# Substitutions in a minibinder against an F5/8 type C domain

We begin with a 76-residue helical minibinder that laid its first three helices against a loop-rich face of its target, an F5/8 type C domain-containing protein from Actinomycetes. Nobody measured binding here; every structure and outcome was a computed prediction.

The target sequence: MALGRPTTASTYQSDGYGGCPCTPALATDGRNDTRWASTWADPQWLQVDLGSVRQLGHAQLVWESAYGKAYTIKVSDDGQNWRTAYATSSGDGGVDDFDLSASGRYVRLELTRRGTGYGYSLFHFGVHG

The starting binder: NPARRRRAAARYLRFQREDKPKMNRELNKFVDLAVKKGIPPNGHHAIKMGALADADSLEEFITIYRRRLLEAIAAQ

In silico complex, binder last:
Amino acid sequence: MALGRPTTASTYQSDGYGGCPCTPALATDGRNDTRWASTWADPQWLQVDLGSVRQLGHAQLVWESAYGKAYTIKVSDDGQNWRTAYATSSGDGGVDDFDLSASGRYVRLELTRRGTGYGYSLFHFGVHG
Amino acid sequence: NPARRRRAAARYLRFQREDKPKMNRELNKFVDLAVKKGIPPNGHHAIKMGALADADSLEEFITIYRRRLLEAIAAQ
């Protein structure tokens, strides 16, 4: 659902690390070898516009090394009124797969505690029905 | 090299499926070391992806990754 959809974030690394810019769109391009990377601070967010209200049954996060320990997935029909669809304070990086039971057009990953001394970096953010 | 990048990505996913706790524990240990020693994230990322592309098993990945990270630290 998120593949190739408009994706925005709080920050991203535009250069300085080689292999960047690491723009938000790289988290939703369907590749597990490109990445979004934030600046080195909490909090951060990444948001996808699915284009219409969709039923969401599953999410996948494929973290690069710089993972989120605490994060929330929120959904919205209008980009203004948000509902929590998933939350954790025990993220351990790698591949996080989990079920959702929500609907929305906008999906926002809110990242509140880094798991490392780097920022946040995602190879892939996937959302499915 | 696109094929090499795709191979690294596929191995990352495979090792995560095989033993996520061990994979993540070793990754986090190496990240902590890299941050402490001031290895830039892009350089660390390149070392990790290269080690993934060159490894046929999780154990081989850990061995190659540790070696190359220590080499990069020593070269600073």

On helix 1, binder Y12 rested against target V62 and F123. On helix 2, binder K20 formed salt bridges with target D92 and D96, while binder V31 and V35 leaned on the loop carrying target Y118. Helix 3 set binder P41 among target Y17, W40 and Y118, and brought binder H45 and K48 to target E64. Each mutant was compared with the best design up to that point, which we will call the parent sequence.

## 1. Y12W

In the modelled complex, Y12W was a strongly affinity-reducing change. Tryptophan kept the tyrosine's hydrogen bond to the target W63 backbone and its contact with target F123, but lost target V62. Binder Q16 and N24 also gave up hydrogen bonds, though K20 gained one, suggesting that the larger ring disturbed how the binder sat.

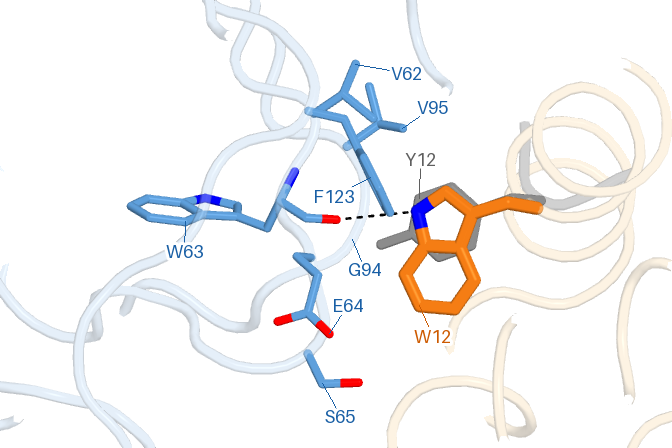
Y12W near target V62, W63 and F123, with the old side chain in gray, the new one in orange and target residues in blue. In every panel, a dashed line is a polar contact in that particular model; a bond that most other predictions lack is treated as absent in the text.

## 2. Y12T and P41W

Engineered into the parent sequence, Y12T and P41W greatly loosened predicted binding. The binder could no longer be placed reliably, so there were no new contacts to read. Removing the ring from target V62 and F123 may have hurt, as may crowding a tryptophan against target W40 and Y118.

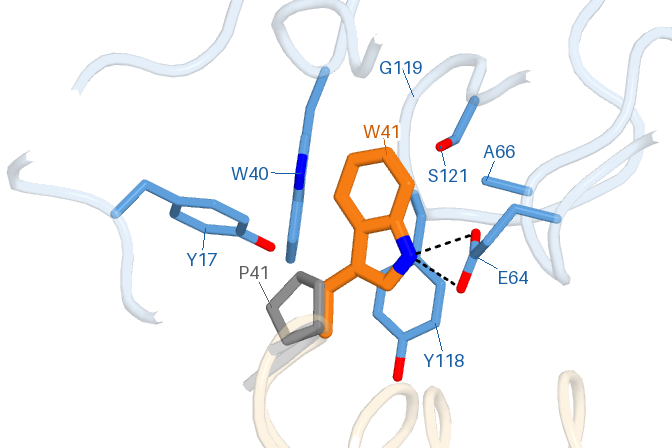
P41W beside target Y17, W40 and Y118.

## 3. N42S and Y65M

With N42S and Y65M on the binder, predicted affinity decreased. On helix 3, serine still touched target G18 but lost the asparagine's packing and backbone hydrogen bond with target Y17. On helix 4, the tyrosine had only grazed target S65, and methionine found no lasting contact. N42S seemed the likelier cause, but it was never tried alone.

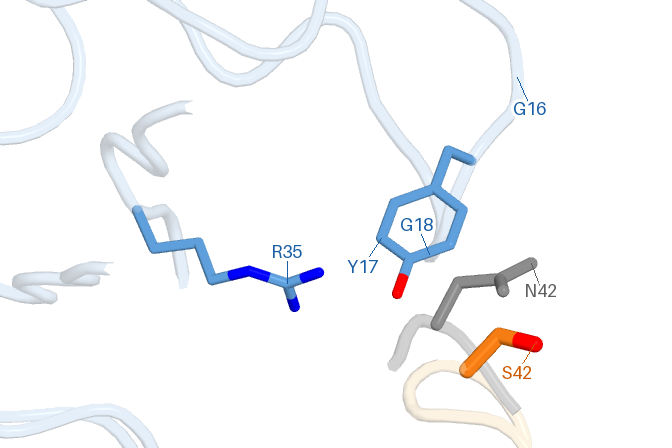
N42S beside target Y17, G18 and R35.

## 4. A34I

The thing to know about A34I is that it sharply weakened the predicted interaction. This helix 2 alanine had just brushed target Y118, and the mutant gave no trustworthy bound structure. Perhaps a branched side chain did not fit, but the contacts could not tell us.

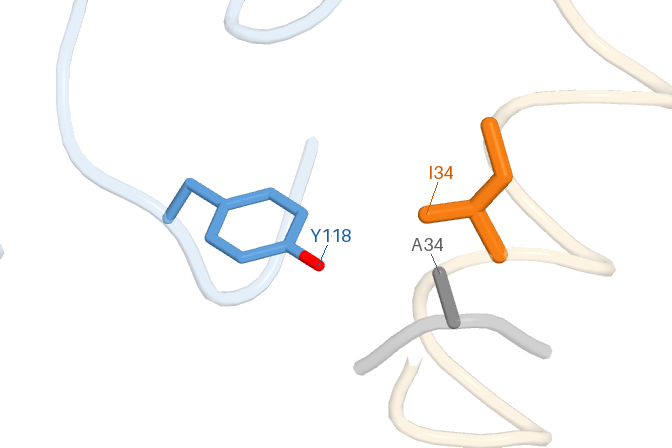
A34I next to target Y118.

## 5. L13N

Back on helix 1, L13N was computed to be an affinity-reducing change. Leucine had packed against target V62, whereas asparagine only skimmed target N32, V62 and V95. Next door, binder Y12 left target F123 for G94 and V95.

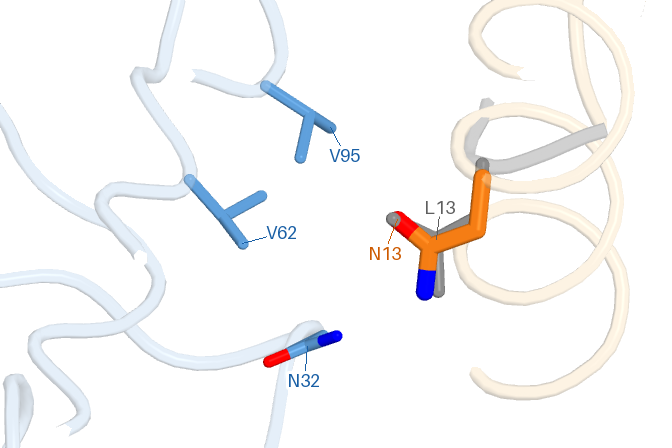
L13N with target N32, V62 and V95.

## 6. L13F

Placed in the parent sequence, L13F loosened predicted binding. The ring reached beyond leucine's contact with target V62 to N32 and V95, so wider contact was not enough. Again, binder Y12 traded target F123 for G94 and V95.

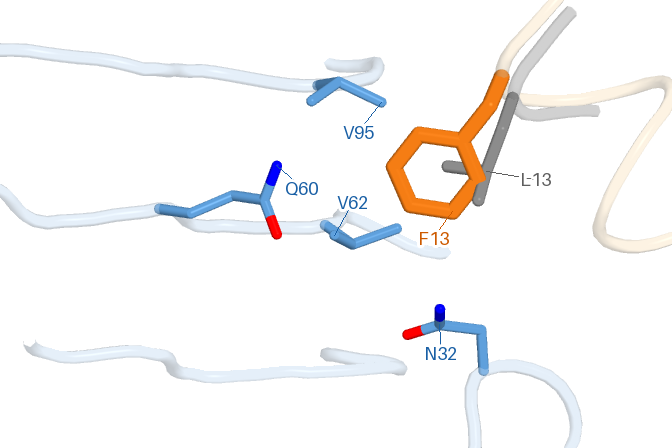
L13F with target N32, Q60, V62 and V95.

## 7. L13H

With L13H, predicted affinity fell below that of the parent sequence. Histidine lay against target N32 and V62, and binder Y12 made the same exchange. Since three different side chains shared this effect, leucine's value probably lay in letting Y12 stay on target F123. The starting design remained the parent sequence.

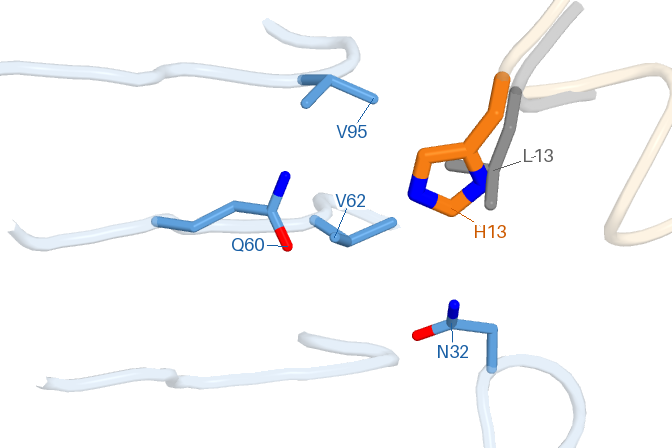
L13H with target N32, Q60, V62 and V95.

## 8. V35L

What V35L did was greatly strengthen the predicted interaction. On helix 2, valine had covered target G117 and Y118; the longer leucine kept both and reached target W40. Binder K20 gained a backbone hydrogen bond, while binder Q16, N28 and I39 lost contacts. A better hydrophobic fit against the aromatic rings plausibly outweighed those losses. This mutant became the parent sequence.

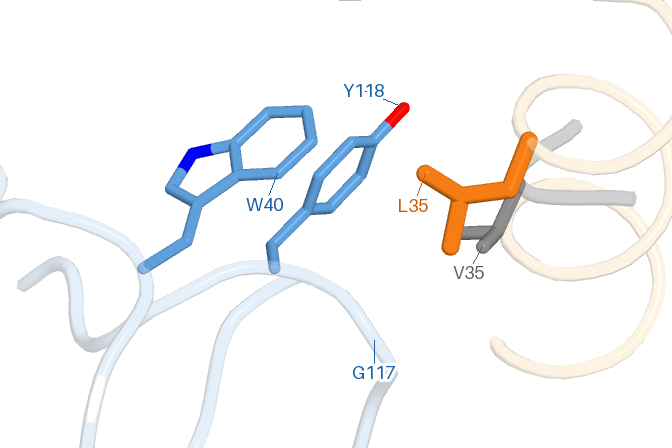
V35L beside target W40, G117 and Y118.

## 9. N28D and P41Q

Together, N28D and P41Q were an affinity-enhancing change in the modelled complex. Where the helix 2 asparagine had hardly met target Y67, aspartate packed against it and formed a hydrogen bond. Glutamine retained proline's contacts with target W40 and Y118, adding hydrogen bonds to target Q13, W40 and the G119 backbone. Either substitution could have supplied the gain, and both were carried forward.

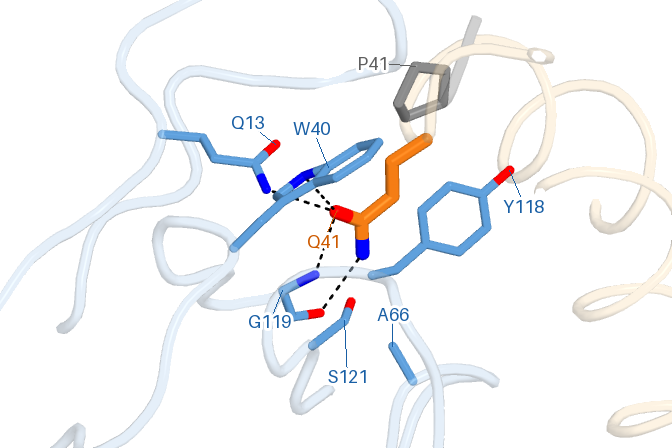
P41Q among target Q13, W40, Y118 and G119.

## 10. Q41M

Introduced into the new parent sequence, Q41M loosened predicted binding severely. Methionine, similar in size to glutamine, still lay on target W40 and Y118, but the hydrogen bonds to target Q13, W40 and G119 disappeared. Despite its aromatic walls, this site apparently rewarded an amide that could both donate and accept hydrogen bonds.

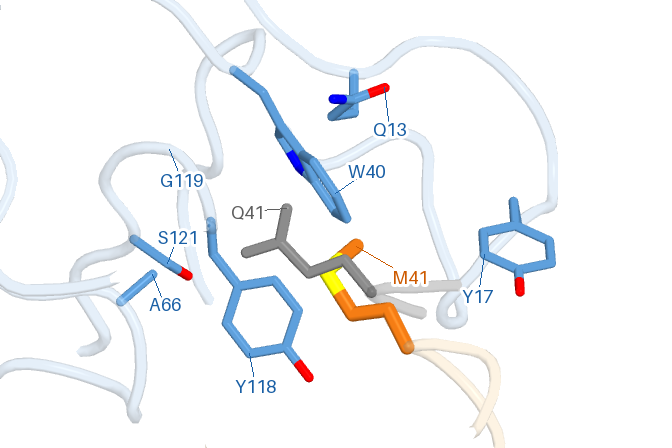
Q41M among target Q13, W40, Y118 and G119.

## 11. Q41V and K48T

With Q41V and K48T, predicted affinity dropped far below that of the parent sequence. Valine touched target Y17, W40 and Y118 but made none of glutamine's hydrogen bonds. Further along helix 3, threonine lost lysine's hold on target E64 and S65. The result echoed Q41M, although either substitution could have contributed.

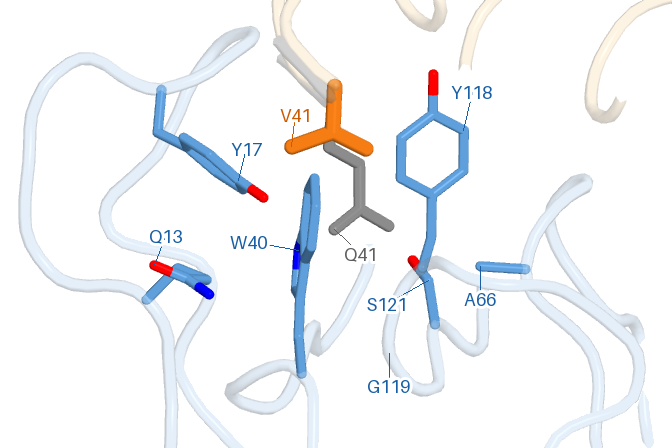
Q41V among target Q13, Y17, W40 and Y118.

## 12. L35P

The point about L35P is that it greatly weakened the modelled interaction. Proline stayed on target G117 and Y118 but fell short of W40. Binder D28 and V31 lost packing too, and binder K48 its salt bridge. Proline lacks the backbone NH that a helix uses for hydrogen bonding, so it may have distorted helix 2.

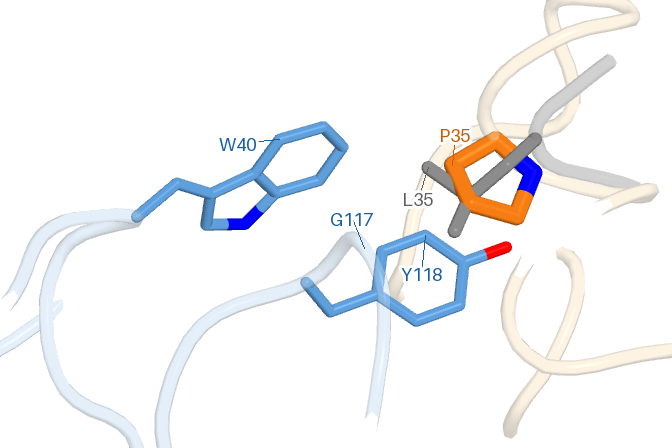
L35P beside target W40, G117 and Y118.

## 13. K48Y

For the predicted complex, K48Y was an essentially affinity-neutral change, and it was not kept. Tyrosine still rested on target E64 and S65, without lysine's salt bridge or hydrogen bond. Those polar interactions seemed dispensable as long as the packing remained.

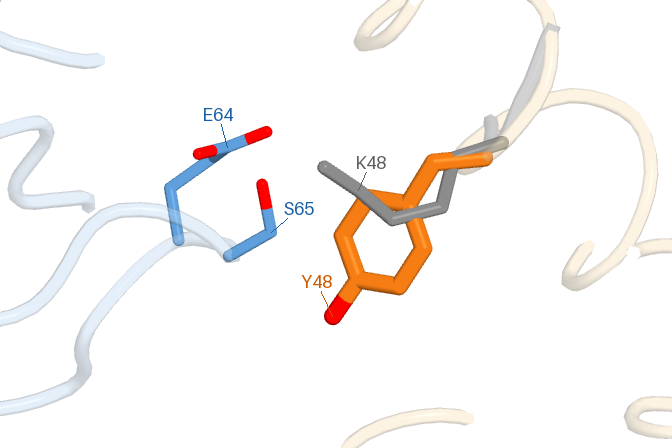
K48Y next to target E64 and S65.

## 14. Q41H

Built into the parent sequence, Q41H loosened predicted binding. Histidine stayed against target W40 and Y118 but exchanged glutamine's hydrogen-bond partners for target E64, against which binder H45 no longer packed. The penalty was smaller than methionine's, perhaps because the new hydrogen bond partly compensated.

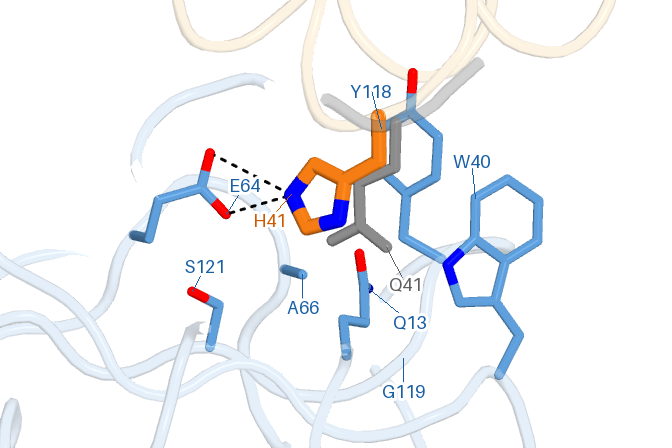
Q41H among target Q13, W40, E64 and Y118.

## 15. K48L

With K48L on the binder, predicted affinity increased. Leucine gave up the salt bridge and the contact with target S65, simply lying against target E64. Elsewhere, binder Y12 gained packing on target W63, and binder L35 lost target W40. These contacts did not clearly explain the gain; leucine's taste for helices and lower cost of burial may have helped. K48L joined the parent sequence.

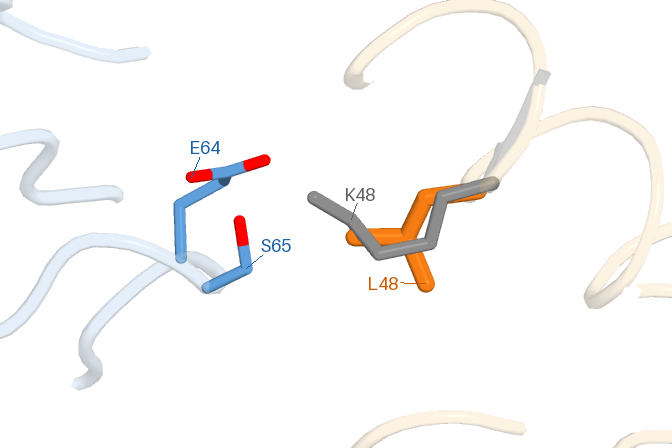
K48L next to target E64 and S65.

## 16. R6H

As for R6H, it left the predicted interaction about where it was. Arginine and histidine alike only grazed target D33 from helix 1, as one might expect at the rim of an interface. The parent sequence kept its arginine.

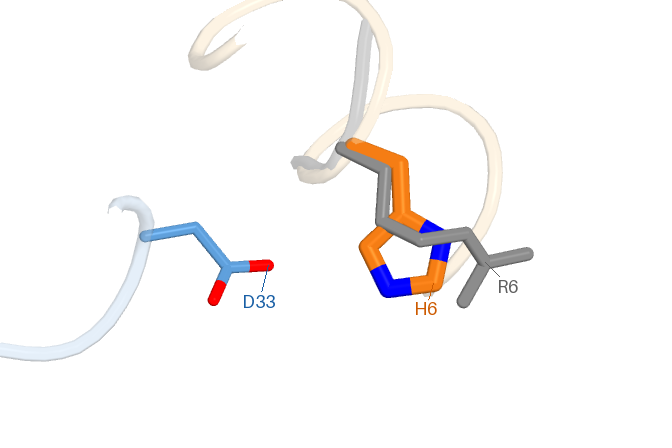
R6H near target D33.

## 17. K20E and V31I

In the modelled complex, K20E with V31I was an affinity-reducing change. Glutamate kept the hydrogen bond to the target V95 backbone but lost that to G93, and put a negative charge beside target D92 and D96, lysine's former partners. Isoleucine kept valine's contacts with target T116 and Y118 and added S65. Charge repulsion was the natural suspect, though the substitutions were not separated. Neither was kept.

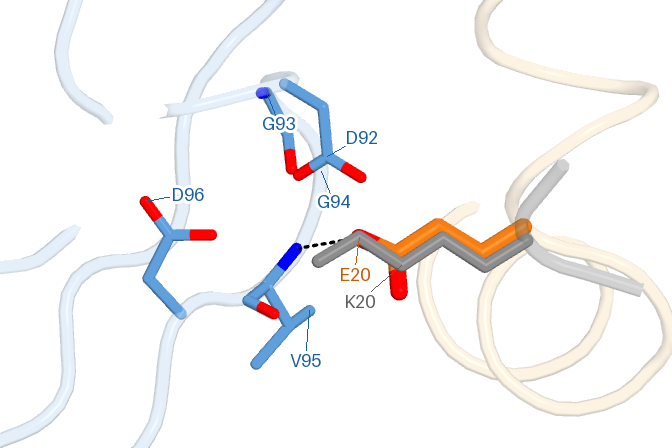
K20E facing target D92, G93, V95 and D96.

## What this target wanted from a binder

The best design came from mutant 15. It carried N28D, V35L, P41Q and K48L, had a confidently modelled interface, and was predicted to bind far better than the start.

Its sequence: NPARRRRAAARYLRFQREDKPKMNRELDKFVDLALKKGIPQNGHHAILMGALADADSLEEFITIYRRRLLEAIAAQ

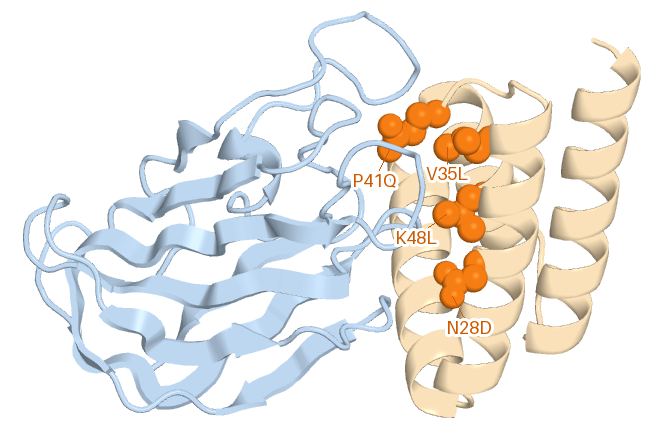
The final complex, with the target in pale blue, the binder in pale orange and the side chains that differ from the start as orange spheres.

So what did the predictions favor? Around target W40 and Y118, they favored leucine at binder position 35 for hydrophobic cover, and glutamine at 41 for packing combined with hydrogen bonds. At binder position 48, leucine was preferred to a salt-bridging lysine. On helix 1, they favored tyrosine at 12, against target V62 and F123, with leucine beside it at 13. Lysine at binder position 20, facing target D92 and D96, and aspartate at 28, facing target Y67, also looked suitable, though that evidence came only from paired substitutions. Binder H45 bridged target R35, E64 and F123 but was never varied.

The predictions argued against tryptophan at binder position 12, polar or aromatic replacements at 13, isoleucine at 34, proline at 35, losing the amide at 41 and, less certainly, a negative charge at 20.